Nanobody changes against a thiosulfate sulfurtransferase

The target is thiosulfate sulfurtransferase from Robiginitomaculum sp.: MLCLQFRHDMKSRHVNVYEAQELLKTTPDMVVLDLRTADEFEMFYIVDAVNLDCESEFFERRINQLDRDVPYLIHCHSGGRSIKVLELFKEHGFKNITHMDGGLREWMHTELPLISNWSI

The starting nanobody, numbered sequentially along its chain: QVQLQESGGGLVQAGGSLRLSCAASGRTSRIEIMGWFRQAPGKEREFVAAIIWSTGSTNYADSVKGRFTISRDNAKNTVYLQMNSLKPEDTAVYYCAAASLNSEYYLEVYWGQGTQVTVSS

Predicted starting complex, target first:
């Protein structure tokens, strides 16, 4: 059902990792939202990403505090978690949401830059 | 379901070299990144080096750049840490780590038991 609901809503932009990199270069105010767990984020992440665990009980409260006019690029590790919450962003009035398909996993399979900092 | 076994630790004089190995076994086909951490007495465990399994891209802590080299042998599911120009400050238990993708597409971290490296002055 999530897949069918997502297709029917066709209001969110989808990009692959190369399109995402280009979009970040040309949209300097775009904010990357990494929807993975904090433990996953601490291992590695895209430069300047903000971690908001989408499975946290506080997730909806935290996105409610975000500026609706800011462009966001959202992702998780493989796309499954982030796709499930696209409709929630729309319901909260976000105007410019882009989903990076394939997630950080696809990013890791390229030569694109990645921050790794496992300072536990 | 990944098991990690470190080897190669020991006692070495300052300025010397050691090479650590970590062999992965079990369900290794989903490993995304492997790396090394270390823990000195009275300190928290800290990152040393990592290698992305698919591309071979590496990353290092600032304290070891230029002295340590991480490498891999994909056929053996093994990662290595070549440690040169060792200092007493490098004395620690060194842990191998692997992040592997589970069936729900989350990364899970697996740890080895650690191998002691002692650098005497």
């Amino acid at each position: 059902m999530l897949c069918l609901q997502f297709r029917h809503d066709m209001k969110s932009r989808h990009v692959n990792v190369y399109e995402a990199q280009e979009l970040l270069k040309t949209t300097p105010d775009m904010v990357v939202l990494d929807l993975r767990t904090a433990d996953e984020f601490e291992m590695f992440y895209i430069v300047d990403a903000v971690n908001l665990d989408c499975e946290s009980e506080f997730f909806e409260r935290r996105i409610n505090q975000l500026d609706r006019d800011v462009p966001y690029l959202i992702h998780c590790h493989s796309g499954g978690r982030s796709i499930k919450v696209l409709e929630l962003f729309k319901e909260h009035g976000f105007k410019n949401i882009t989903h990076m398909d394939g997630g950080l996993r696809e990013w890791m399979h390229t030569e694109l830059p990645l921050i790794s900092n496992w300072s536990i | 379901q990944v098991q990690l076994q470190e080897s190669g630790g020991g006692l070495v004089q300052a300025g010397g070299s050691l090479r650590l190995s970590c062999a992965a076994s079990g369900r290794t086909s989903r490993i995304e990144i492997m790396g090394w951490f270390r823990q000195a007495p009275g300190k928290e465990r800290e990152f040393v080096a990592a290698i992305i399994w698919s591309t071979g891209s590496t990353n290092y802590a600032d304290s070891v750049k230029g002295r340590f080299t991480i490498s891999r042998d994909n056929a053996k599911n093994t990662v290595y840490l070549q440690m040169n120009s060792l200092k007493p400050e490098d004395t620690a238990v060194y842990y191998c780590a692997a992040a592997s993708l589970n069936s729900e597409y989350y990364l899970e971290v697996y740890w080895g038991q650690g191998t002691q490296v002692t650098v005497s002055s």

Every structure and binding outcome here is predicted, not measured.

1. The starting design has no reliably modelled position on the target, so its contacts are unknown. Does A99G+L107R, in its CDR3 loop, raise, lower or preserve predicted binding? It lowers it. The mutant cannot be placed with confidence either, so no contacts explain the loss.

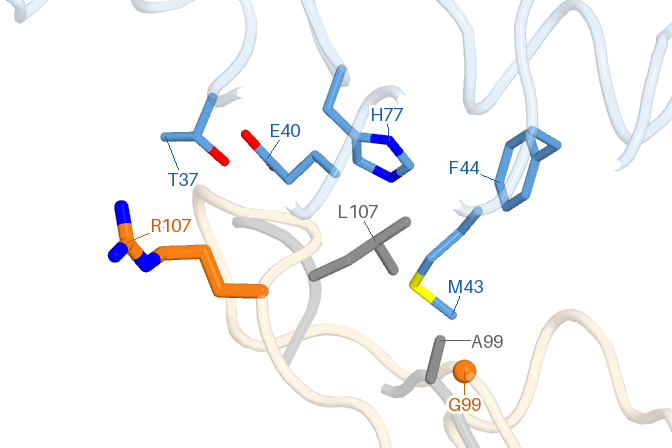
Binder changes L107R and A99G, with old side chains gray, new ones orange, and target residues, including Glu40, Met43 and Phe44, blue. Here and below, any dashes link polar atoms that lie close in one sampled model; only those that persist from model to model count as bonds in the text.

2. E32W+Y106H puts a large aromatic ring in CDR1 and a smaller one in CDR3. Is predicted binding up, down or flat? Down. The complex remains uncertain, and so does the cause.

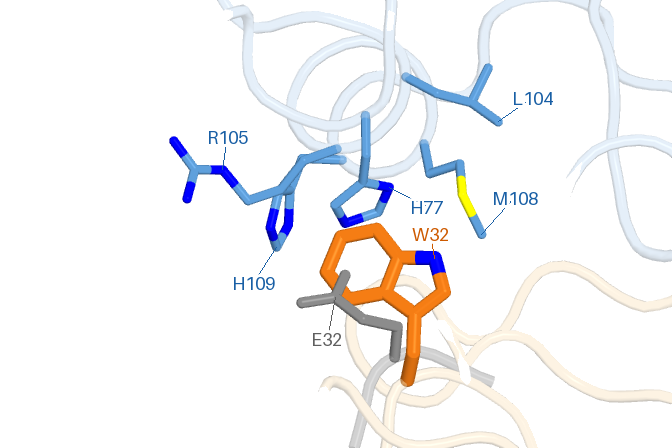
Binder change E32W, with target His77, Arg105, Met108 and His109.

3. Does Y106I+L107A, which trims neighbouring CDR3 side chains, improve predicted binding? No, it is a regression, again with no dependable structure to interpret.

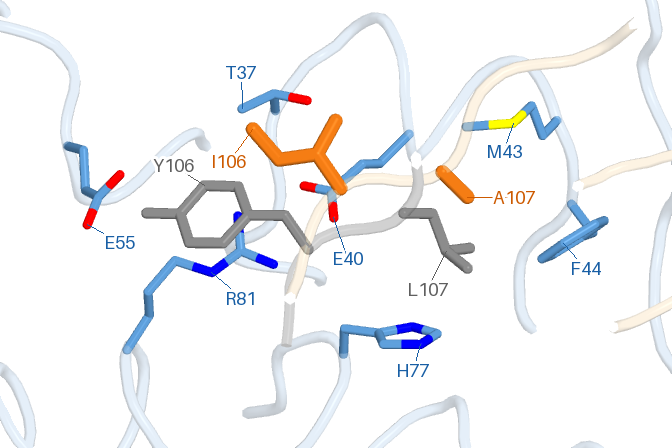
Binder changes Y106I and L107A, with target Glu40, Met43, Glu55 and Arg81.

4. E32D+I52S shortens an acid in CDR1 and makes a hydrophobic CDR2 position small and polar. Does it raise, lower or preserve predicted binding? It lowers it, and the binder still finds no clear site.

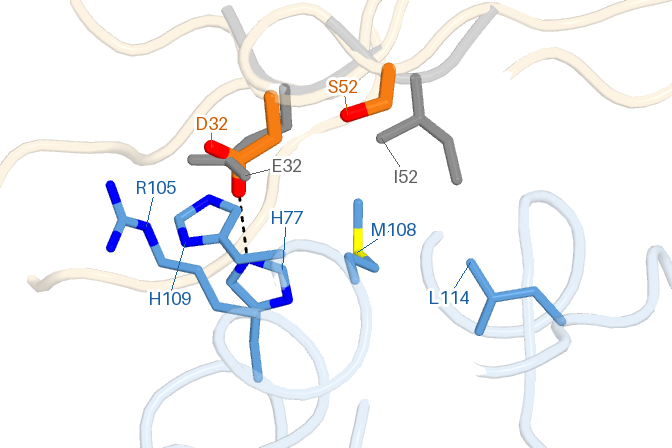
Binder changes E32D and I52S, with target His77, Arg105, Met108 and Leu114.

5. Y105W+L107R adds bulk and positive charge to CDR3. Does predicted binding go up, go down or stay flat? Down. Both mutants carrying L107R fare worse, but neither isolates it or yields trustworthy contacts.

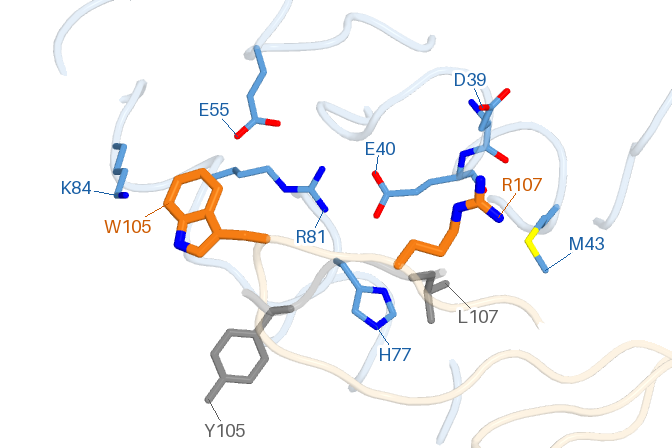
Binder changes L107R and Y105W, with target Glu40, Met43 and Arg81.

6. E32V+Y105P removes a CDR1 charge and stiffens the CDR3 backbone. Is that an improvement in predicted binding? No, a step backward, with no settled complex to say why. The starting design remains the best design so far.

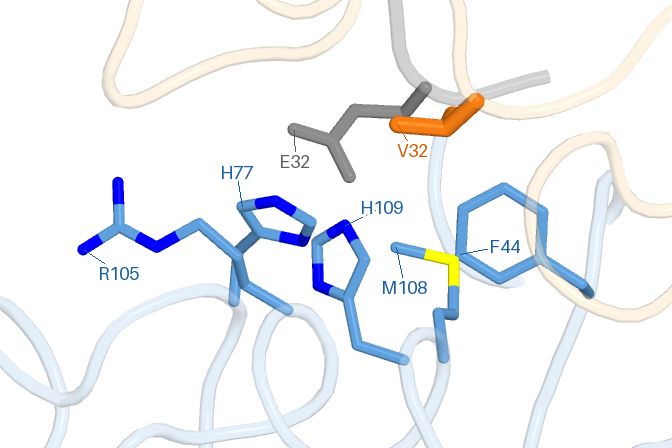
Binder change E32V, with target Phe44, His77 and Arg105.

7. E32D+L101E shortens the CDR1 acid and replaces a CDR3 leucine with another acid. Does it raise, lower or preserve predicted binding? It raises it, and both changes are carried forward. A defined complex now appears. Binder Asp32 forms a salt bridge with target Arg105, hydrogen-bonds to His77 and rests against Met108, while binder Glu101 lies against target His77 and hydrogen-bonds to Ser78. Carboxylates plausibly suit this patch of positive charge and hydrogen-bond donors. Since E32D lost ground alongside I52S, its partner change evidently matters.

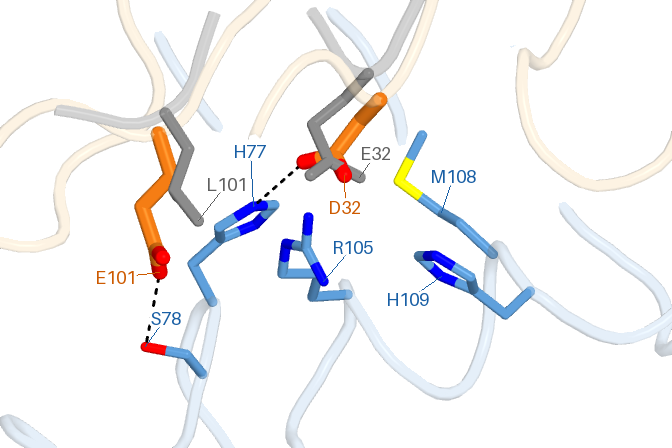
Binder changes E32D and L101E, with target His77, Ser78 and Arg105.

8. Binder Arg30 sits near the like charge of target Arg105. Binder Leu107 nestles among target Glu40, Met43, Phe44 and His77, its backbone hydrogen-bonded to Glu40. With R30E+L107F, is predicted binding up, down or flat? Down, and the binder can no longer be placed reliably. The charge reversal looks helpful on paper, so phenylalanine may fit the leucine's niche poorly, though either change could be responsible.

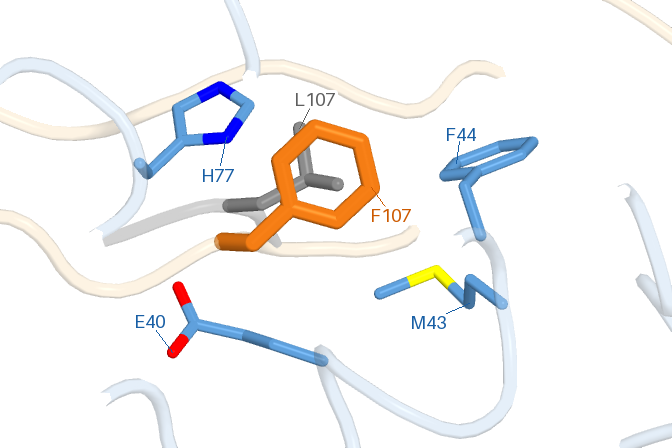
Binder change L107F laid onto the earlier design's pose, with target Glu40, Met43, Phe44 and His77.

9. Binder Thr55 leans on target His109, and binder Ala99 on target Trp118. Does T55R+A99N improve predicted binding? No, it worsens it, and the complex becomes uncertain. Both replacements are larger and may crowd places that small side chains fitted.

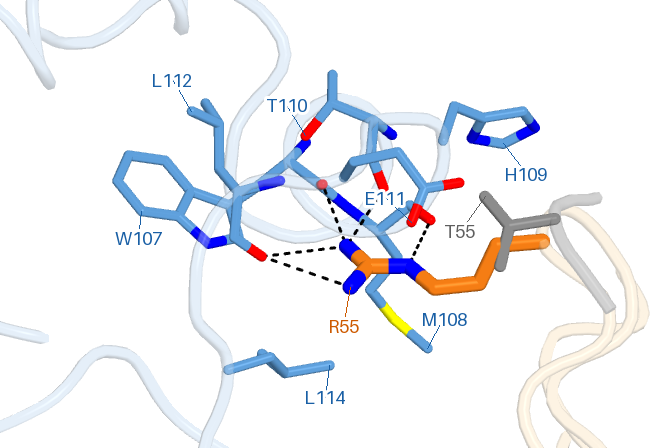
Binder change T55R, with target Met108, His109 and Thr110.

10. Binder Gly35 grazes target Trp118, while binder Tyr106 contacts target Thr37 and Arg81 and hydrogen-bonds to Glu55. Does G35P+Y106L raise, lower or preserve predicted binding? It lowers it sharply, leaving no convincing placement. Leucine cannot make the tyrosine's hydrogen bond, and proline may distort the strand it enters; either could contribute.

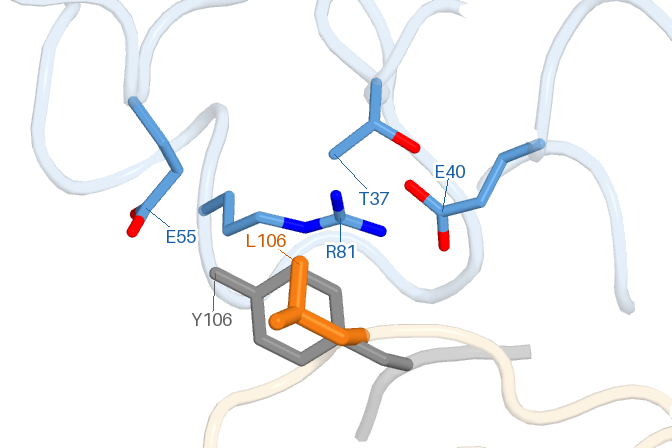
Binder change Y106L, with target Thr37, Glu40, Glu55 and Arg81.

11. Binder Ser54 hydrogen-bonds to the backbone of target Met108 and touches His109. S54G+Y106K removes that side chain and replaces the tyrosine facing target Glu55. Is predicted binding up, down or flat? Up, and both changes stay. Binder Lys106 forms a salt bridge with target Glu55 and runs alongside Glu40 and Arg81. Binder Gly54 only brushes target His109, which binder Asp32 now contacts. The salt bridge may outweigh the repulsion between the lysine and target Arg81, although the glycine could also help.

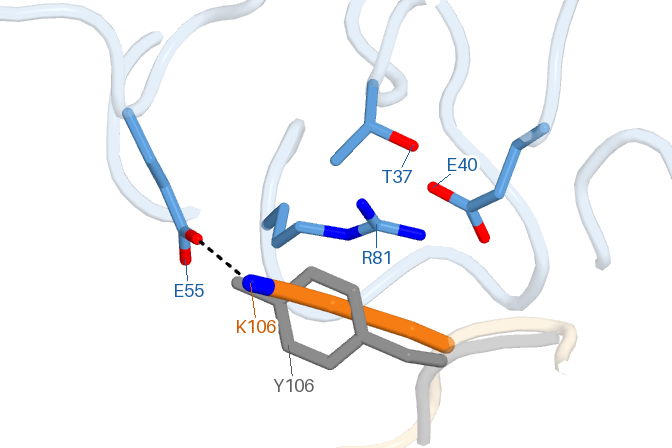
Binder change Y106K, with target Glu40, Glu55 and Arg81.

12. Binder Ile33 sits against target Phe44 and Trp118, while binder Ile52 scarcely reaches target Met108 and His109. Does I33A+I52N improve predicted binding? Yes, and it becomes the best design so far. Binder Ala33 keeps both aromatic contacts, and Asn52 hydrogen-bonds to the backbone of target Met108. Binder Arg30 and Thr55 gain packing against target Arg105 and Thr110 respectively, while binder Asp32 loses its packing against target His109. Less bulk and a new polar contact may let the loops settle better.

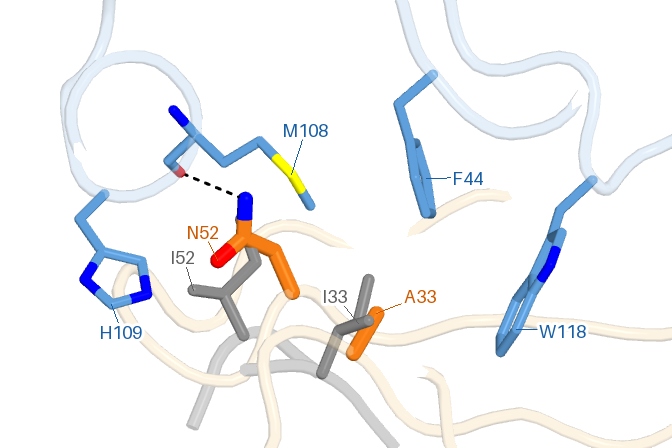
Binder changes I33A and I52N, with target Phe44, Met108, His109 and Trp118.

13. Binder Asn59 skims target Ser116 and Ser119, and binder Lys106 pairs with target Glu55. Does N59L+K106N raise, lower or preserve predicted binding? It lowers it. Binder Leu59 rests on target Ser116, and binder Asn106 hydrogen-bonds to target Arg81. The repulsion is gone, but so is the salt bridge, which was probably worth more.

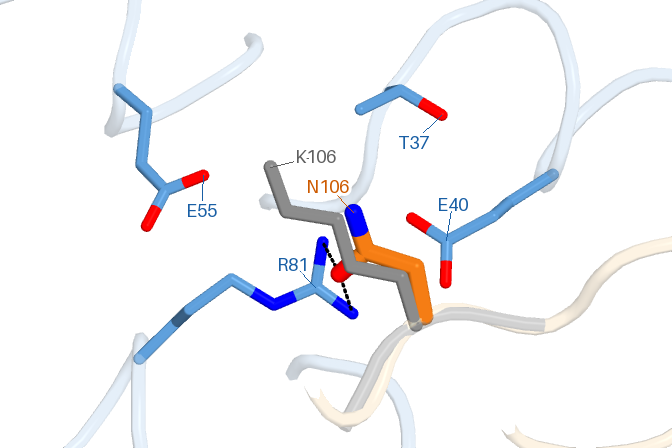
Binder change K106N, with target Glu40, Glu55 and Arg81.

14. Binder Gly35 makes only glancing contact with target Trp118, and binder Tyr105 hydrogen-bonds through its backbone to target Arg81. With G35I+Y105D, is predicted binding up, down or flat? About flat, so neither change is kept. Binder Ile35 meets target Met43 and Trp118, and binder Asp105 retains the backbone bond. Elsewhere, contacts form with target Ile120 and Thr37, but binder Ala33, Phe37 and Phe47 lose packing against target Phe44, Trp118 and Ser119 respectively. Gains and losses seem to cancel.

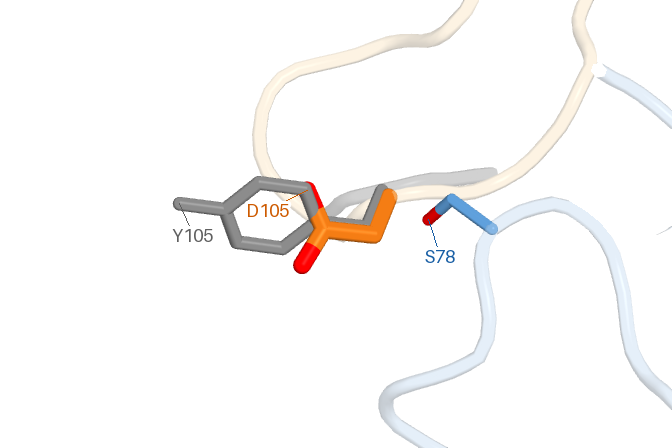
Binder change Y105D, with target Ser78.

15. Binder Asn52 bonds to the backbone of target Met108, and the backbone of binder Tyr105 to target Arg81. Does N52P+Y105R improve predicted binding? Yes, and both changes are kept. Binder Arg105 retains that bond and adds hydrogen bonds to the side chain and backbone of target Ser78. Binder Pro52 lies against target Leu114, while binder Gly54 takes over the bond to the Met108 backbone. Binder Trp53 gains contact with target His109, and binder Asn59 bonds to the backbone of target Ser116, though binder Arg30 and Thr55 lose packing. Arginine's reach and a reseated CDR2 may both contribute.

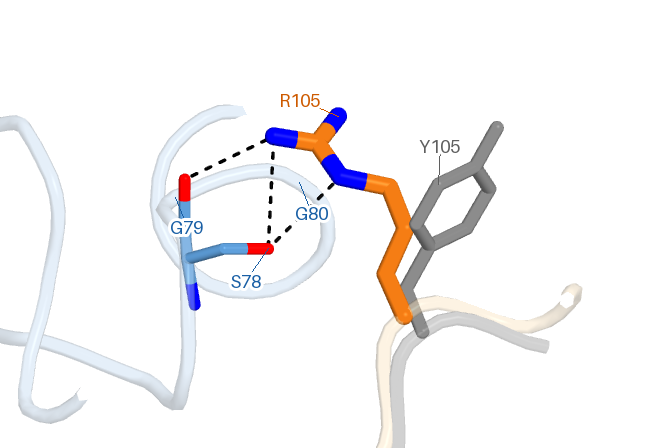
Binder change Y105R, with target Ser78, Gly79 and Gly80.

16. Binder Trp53 rests against target His109, and binder Asn59 touches target Ser116 and bonds to its backbone. Does W53L+N59S raise, lower or preserve predicted binding? It lowers it. Binder Leu53 makes no lasting contact, Ser59 hydrogen-bonds to target Ser116, and binder Arg30 loses its backbone bond to target Arg105. The smaller side chains probably cover this surface less well.

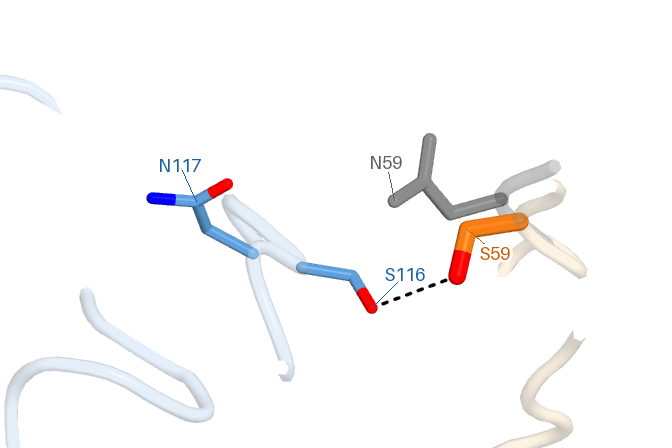
Binder change N59S, with target Ser116 and Asn117.

The best design overall carries E32D+I33A+I52P+S54G+L101E+Y105R+Y106K. It has a confidently modelled interface and is predicted to bind far better than the start: QVQLQESGGGLVQAGGSLRLSCAASGRTSRIDAMGWFRQAPGKEREFVAAIPWGTGSTNYADSVKGRFTISRDNAKNTVYLQMNSLKPEDTAVYYCAAASENSERKLEVYWGQGTQVTVSS

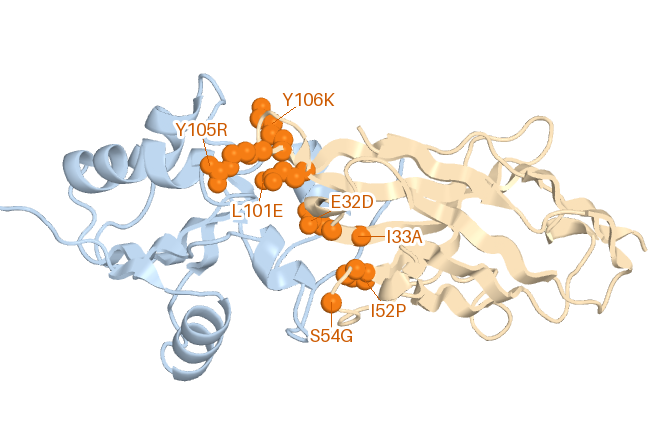
The whole final complex, with the target pale blue, the binder pale orange and side chains that differ from the start as orange spheres.

What, then, does this target want? The changes came in pairs, so individual roles are inferences. The predictions favor matched charges and hydrogen bonds: a short acid at binder position 32 for target Arg105, His77 and His109, an acid at 101 and an arginine at 105 for target Ser78, and a lysine at 106 for target Glu55.

They also favor compact binder residues at 33 and 99, against target Phe44 and Trp118, and leucine at 107 beside target Met43. In CDR2 they favor Pro52, Trp53, Gly54 and Asn59, which follow the target from Met108 to Ser116. The binder's framework aromatics Phe37, Phe47 and Trp111, never varied here, cover target Trp118 to Ile120.

The predictions disfavor mutants that replace binder Leu107 or Ala99, put a hydrophobic residue at 32 or proline at 35, shrink 53 and 59 together, or leave 106 without a polar link to target Glu55.